An antibody Fv against a PhoP family transcriptional regulator

We begin with an antibody Fv that sits across several helices and neighbouring loops of a PhoP family transcriptional regulator from Actinomycetes.

Here is the target sequence: MLAVQDVRLDPSTRQVWRGEREIRLSRKEFQLLHALMARPDDIVTRGELMADVWQTSFYTNSKTIDVHLGWLRRKLDDDPRNPTLITTHRGRGLRFESAAPVPG

And here is the starting design: VH: EVQLVQSGAEVKKPGSSVKVSCKASGGSFRDSSFSWVRQAPGQGLEWMGVIVIFFDATNYAQKFQGRVTITADESTSTAYMELSSLRSEDTAVYYCARHDGLTNTETSWGQGTLVTVSS VL: NFMLTQPHSVSESPGKTVTISCTRSSGSIDNDDVQWYQQRPGSAPTTVIYEDSRRPSGVPDRFSGSIDSSSNSASLTISGLKTEDEADYYCQSEVNDIHEMVFGGGTKLTVL

Predicted structure:
């Protein structure tokens, strides 16, 4: 069981919760979330995500991460304009925040 | 109650193009992806490509790259597949298949469109 | 890319149980969701299993899907077999970029 902020993820059952609400994710959305939550506050590079989730190092301009991140954020109610869970670090990768960023 | 209604059967000459429509009702068109899958007589299912509406993103099978174009019109809730430079080997039933990316419900299938390519 | 291999045909008597296999040639079967489609002659495919083991509304619980990591395969199991189950069955996996569908070759189920 991984737990970061109010998100819980059980790798053995593939269940995810935001607070008390269970969230149904696709397999790729789950795998993406798991990869990020396993290393909270670390930037996980897009290359690492392609290797770990999509099992390929070949593709350099794929939108697949962004499409799946978009669905993941919508299902978690993580506003892409003001994210509190998953932040994008342009040119570097994605990070799951251990605490909500301070506004402002 | 998601429903997909495709355009009617077509008879085409070699070298021409065909554009098949797939009108969706029910569910959210914007949250959908639409794949096009064909089935030649007596054969299995063959994926041709997909459009993901929300992100306006397309992906085509290598076999059809350069001959297939998949588009959508949100105002009419209709997806399209156009296949150019038709050959007799393109004779098949063409299906649209819809998946809701937000809810991850089961794939819905259109009724199919027979395209016959003959001289 | 990978291939999904299904038996060409299977047969069984009404009331019995049949299992249709779907073996993945490379990469793990666990990496991508497996769907199962039923196609009766002259008809469009319909989904009987999605996300490995989930049933759409209206699909009877005698249809079940499972994954076997050790054999790198998925299975569709139909218990209490009925003559109306006679159809072609396709497994499908989603791989790589944006919702690419890879289909198995299909299995003709005969109910004797």

HC and LC mark the antibody's heavy and light chains, each numbered sequentially, and residues without a prefix belong to the target. All structures and binding effects here are computed predictions, and experiments might tell a different story.

On one side, HC F54, HC F55 and HC L102 lie against the helix running through V67, G70, W71, R74 and K75, and HC D31 forms a salt bridge with R74. On the other, acids meet a basic stretch: LC E51 pairs with R24, LC D33 and LC D52 with R27, and LC D32 with K28. This is our working design until a candidate improves on it.

Our first candidate combines HC F55->I, LC S28->E and LC D52->Y, and is predicted to weaken binding. The HC F55 ring covers V67, G70 and W71, whereas isoleucine reaches only V67. The tyrosine rests against R27 but cannot form the salt bridge, and LC E28 loses a faint contact with Q55. Either of the first two losses could plausibly be responsible. We keep the starting design.

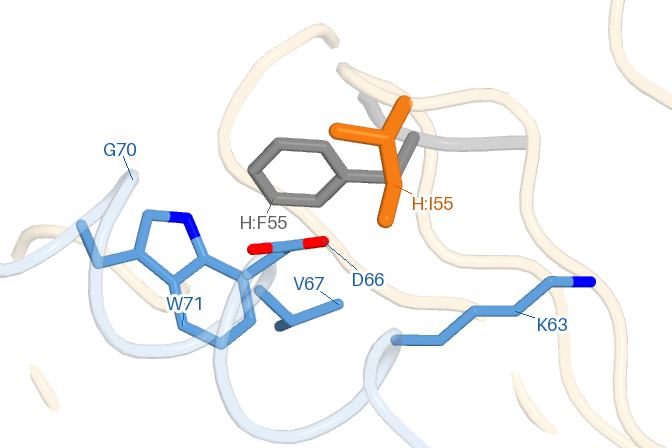
HC F55->I beside V67, G70 and W71, with the old side chain gray, the new one orange and target residues blue. Each close-up shows one of several predicted models, with close polar atoms joined by dashes; the text goes by what most predictions agree on, which may be fewer bonds.

With HC D31->E, predicted binding is about the same. The longer acid retains the salt bridge to R74 and adds packing against W71 and R74, apparently to little benefit, so aspartate stays.

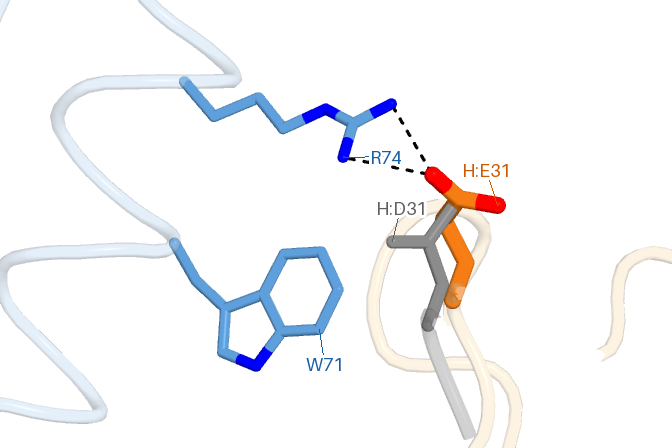
HC D31->E with W71 and R74.

Next, HC L102->M is predicted to strengthen binding. Both side chains touch W71, R74 and K75, so the contacts alone do not explain the gain. Perhaps flexible, unbranched methionine fits better between the tryptophan ring and the hydrocarbon stems of the basic residues. It enters the working design.

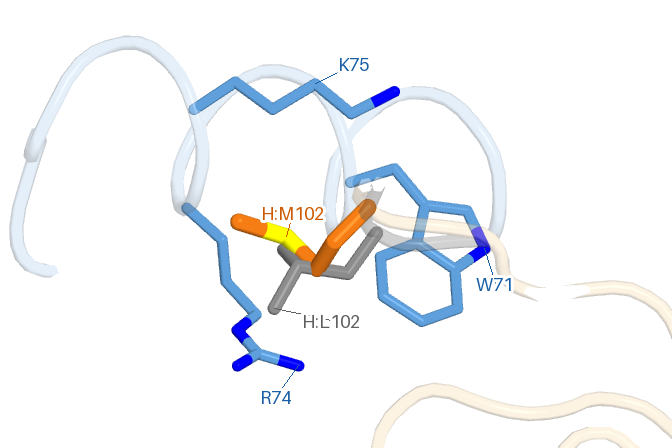
HC L102->M among W71, R74 and K75.

Now take HC D31->K, LC N96->R and LC D97->A, which together are predicted to diminish binding sharply. Beforehand, HC D31 pairs with R74, and the two LC residues graze the surface around T64. Afterwards, the antibody cannot be placed reliably. Adding positive charge against an already basic site is a reasonable suspect, though we cannot single out a mutation. None is kept.

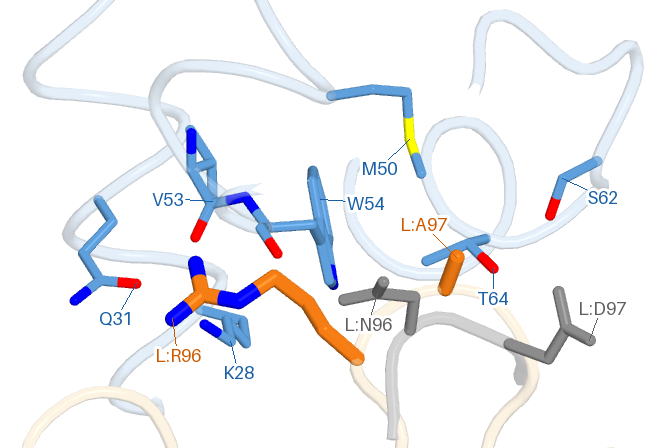
LC N96->R and LC D97->A near W54 and T64, with the candidate laid onto the earlier design's pose.

LC D32->V leaves predicted binding essentially unchanged. The salt bridge to K28 disappears and a backbone hydrogen bond to R27 appears, suggesting that this charge pair is dispensable. The working design stands.

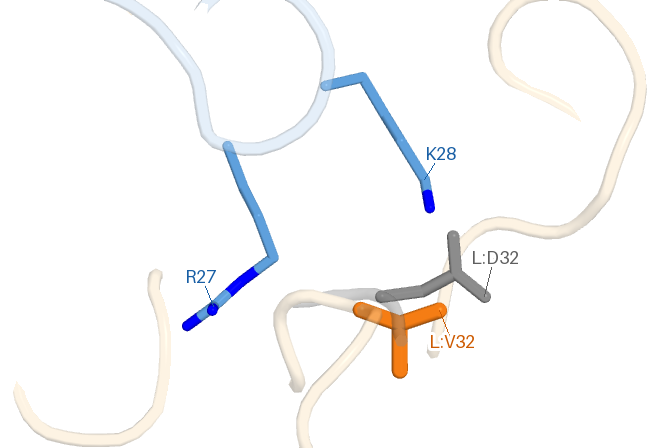
LC D32->V beside R27 and K28.

Pairing HC F54->Y with LC N96->D also has little effect on predicted binding. Tyrosine lies against R74 as phenylalanine does, while LC D96 turns a glancing contact with W54 into packing and a backbone hydrogen bond. The closer contact brings no evident advantage, and we take neither mutation.

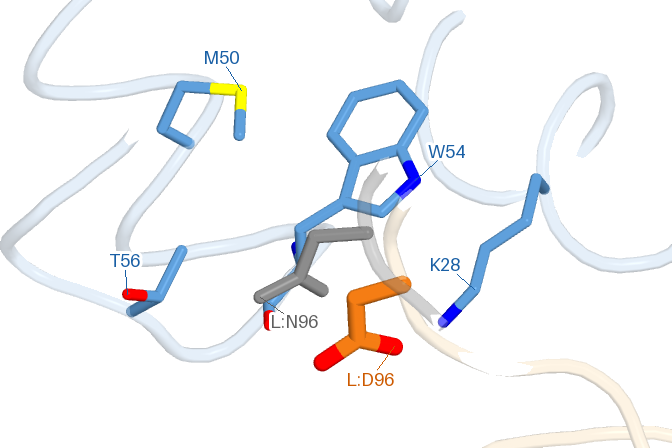
LC N96->D near K28, M50, W54 and T56.

What about LC I98->T? It is predicted to weaken binding greatly. Isoleucine nestles against K63 and V67, and the smaller, more polar threonine holds no lasting contact. Since this mutation comes alone, it is good evidence that hydrophobic coverage matters here. We retain isoleucine.

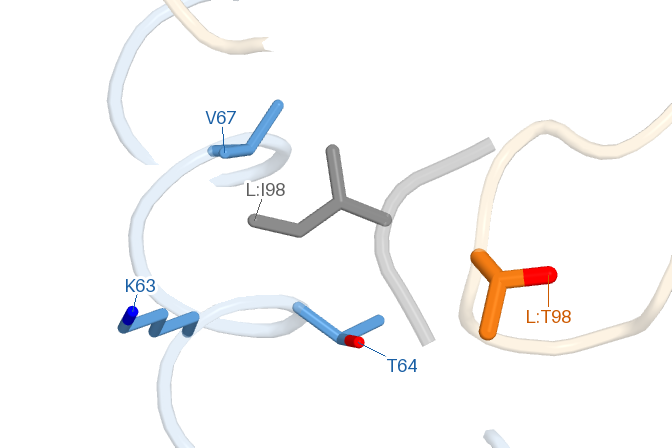
LC I98->T with K63, T64 and V67.

The combination of HC A57->V, HC G101->H and HC T105->S is predicted to boost binding. Valine settles against K63 and V67, which alanine scarcely reaches. Histidine keeps the backbone hydrogen bond to K75 and adds a ring against W71. Neither residue at HC 105 steadily engages the target. Nearby, HC F54 gains W71, HC N104 shifts from S26 to R24, and LC I98 loses V67. Fuller packing along the helix may explain the gain, but the credit belongs to the set, and all three go forward.

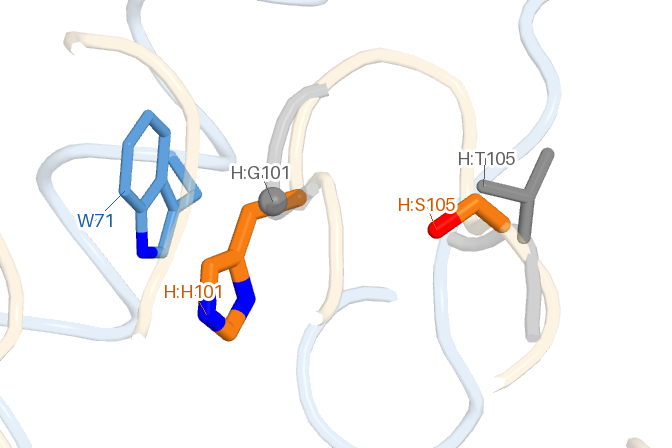
HC G101->H and HC T105->S with W71.

A candidate carrying HC V57->Y, HC N104->Y and LC N31->Q is predicted to diminish binding substantially. HC Y57 keeps K63 but loses V67, and HC Y104 lies against R24 and S26 without the hydrogen bond to K75. LC Q31 preserves its backbone bond to K28 and touches Q55. LC I98 also slips off K63, so the bulky rings may be disturbing the fit. We leave these mutations behind.

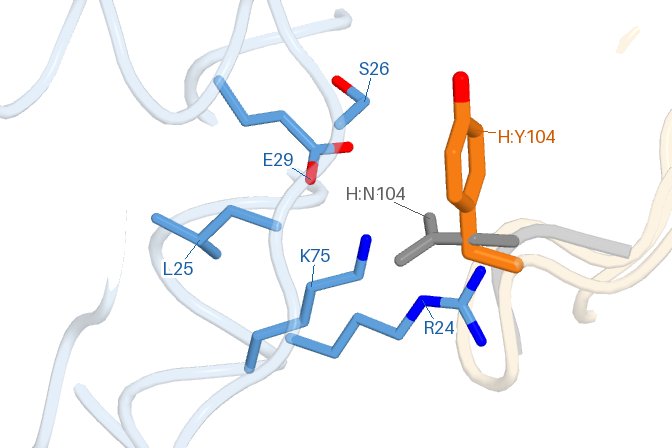
HC N104->Y near R24, S26, E29 and K75.

Consider HC M102->D with LC R54->E and LC N96->Y, a set predicted to weaken binding severely. Aspartate gives up methionine's contacts with W71, R74 and K75, and HC N104 loses hold of R24 and K75. The LC changes look helpful on paper: a positive charge near R24 goes away, and tyrosine extends from W54 to T56 and T64. Losing the methionine probably outweighs them. The working design is unchanged.

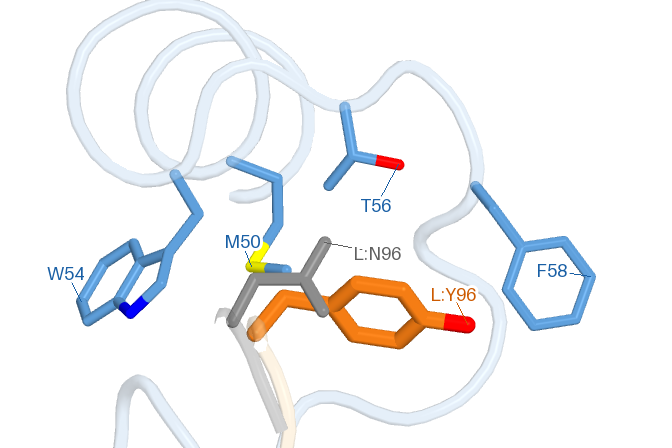
LC N96->Y among M50, W54, T56 and F58.

HC F54->A makes little difference to predicted binding. Alanine still touches W71 but no longer R74, so the ring seems to contribute less than its contacts suggest. With nothing gained, phenylalanine stays.

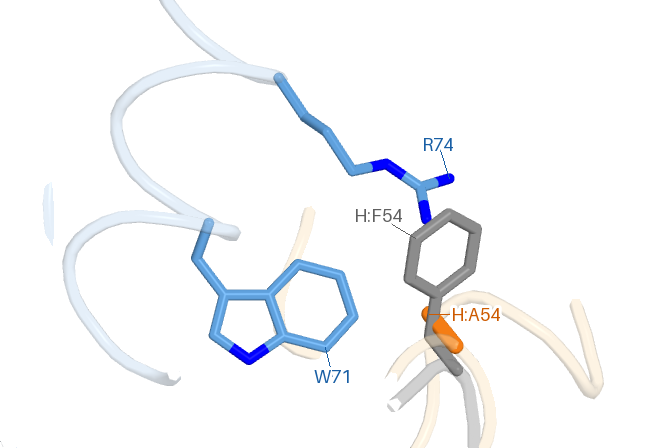
HC F54->A beside W71 and R74.

Together, HC F55->L and HC M102->D are predicted to diminish binding greatly. Leucine only brushes V67, where the ring also covers G70 and W71, and aspartate leaves W71 and merely skims R74 and K75. Neighbouring packing loosens too. Both positions have now lost contact with W71 in two unfavorable candidates, which is suggestive, although other mutations are always present. We keep neither change.

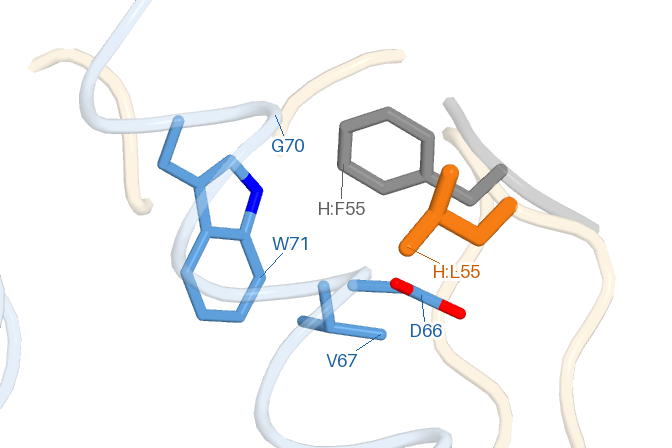
HC F55->L near D66, V67, G70 and W71.

For HC N104->E, predicted binding holds roughly level. Glutamate stays against R24 and replaces the hydrogen bond to K75 with a salt bridge, but it also approaches the negative E29, and HC F55 loses V67. These effects may cancel, and we stay with asparagine.

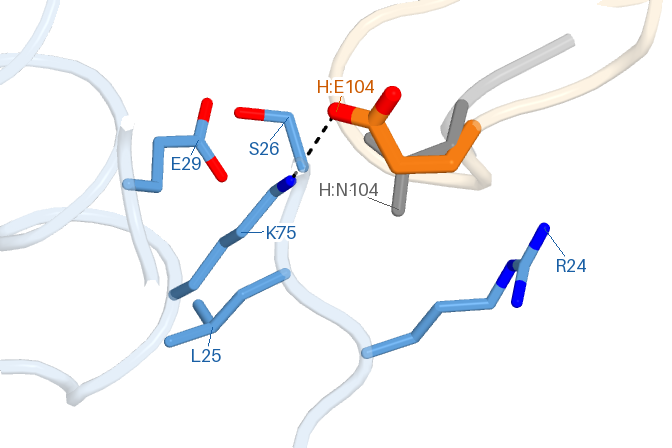
HC N104->E with R24, S26, E29 and K75.

HC F54->E is likewise predicted to leave binding much as it is. Glutamate gains a salt bridge to R74, while both it and HC M102 lose touch with W71, apparently an even trade. We do not adopt it.

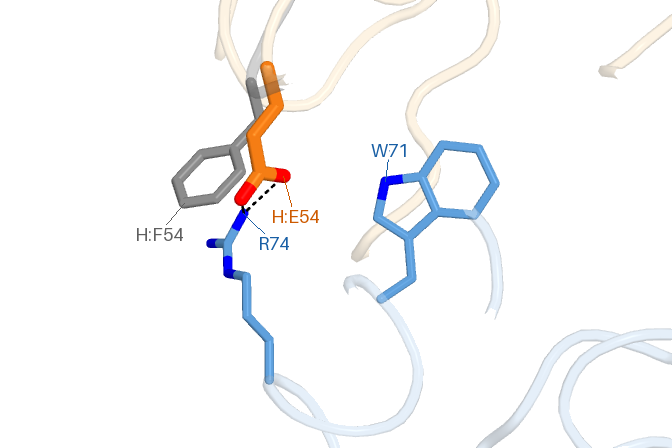
HC F54->E next to W71 and R74.

Combining LC V95->G with LC N96->I is predicted to strengthen binding. LC 95 has no stable target contact before or after, and LC 96 moves its packing from W54 to T56. Elsewhere, LC S28 gains a backbone hydrogen bond to Q55 and LC N31 gains hydrogen bonds to Q31, though HC F55 loses V67. Glycine may let the loop settle differently, or isoleucine may suit this surface better. Both go forward.

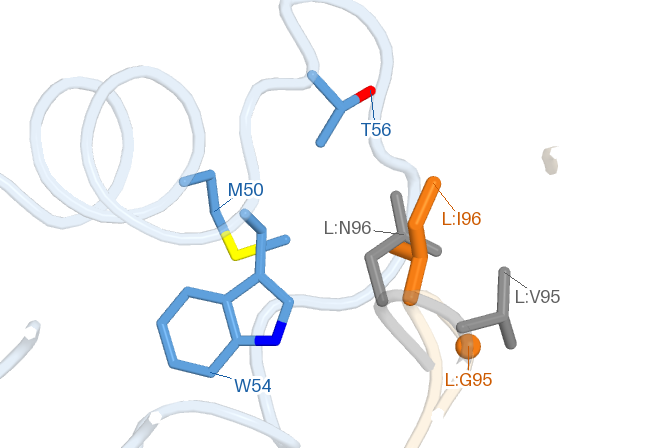
LC V95->G and LC N96->I near M50, W54 and T56.

That gives us the best design of the series, carrying HC A57->V, HC G101->H, HC L102->M, HC T105->S, LC V95->G and LC N96->I. Together they are predicted to boost binding greatly over the start, and the interface is modelled with confidence.

Here is its sequence: VH: EVQLVQSGAEVKKPGSSVKVSCKASGGSFRDSSFSWVRQAPGQGLEWMGVIVIFFDVTNYAQKFQGRVTITADESTSTAYMELSSLRSEDTAVYYCARHDHMTNSETSWGQGTLVTVSS VL: NFMLTQPHSVSESPGKTVTISCTRSSGSIDNDDVQWYQQRPGSAPTTVIYEDSRRPSGVPDRFSGSIDSSSNSASLTISGLKTEDEADYYCQSEGIDIHEMVFGGGTKLTVL

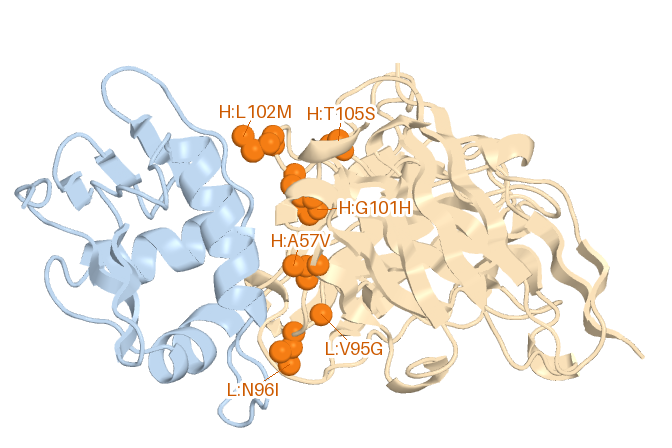
The whole final complex, with the target pale blue, the binder pale orange and side chains that differ from the start as orange spheres.

So what does this target want? The predictions favor close, largely hydrophobic coverage of the helix from K63 to K75. The clearest evidence supports isoleucine at LC 98, against K63 and V67, and methionine at HC 102, against W71, R74 and K75. Combined mutations also point to phenylalanine at HC 55, valine at HC 57 with histidine at HC 101, and glycine at LC 95 with isoleucine at LC 96.

Around that core, the favored design keeps acids facing R24, R27 and R74, with either aspartate or glutamate serving at HC 31. There is latitude at HC 54, while LC 32 tolerates valine and HC 104 glutamate. The predictions argue against a small polar residue at LC 98 and, less directly, against aspartate at HC 102, losing the ring at HC 55, tyrosines together at HC 57 and HC 104, and extra positive charge facing this basic surface.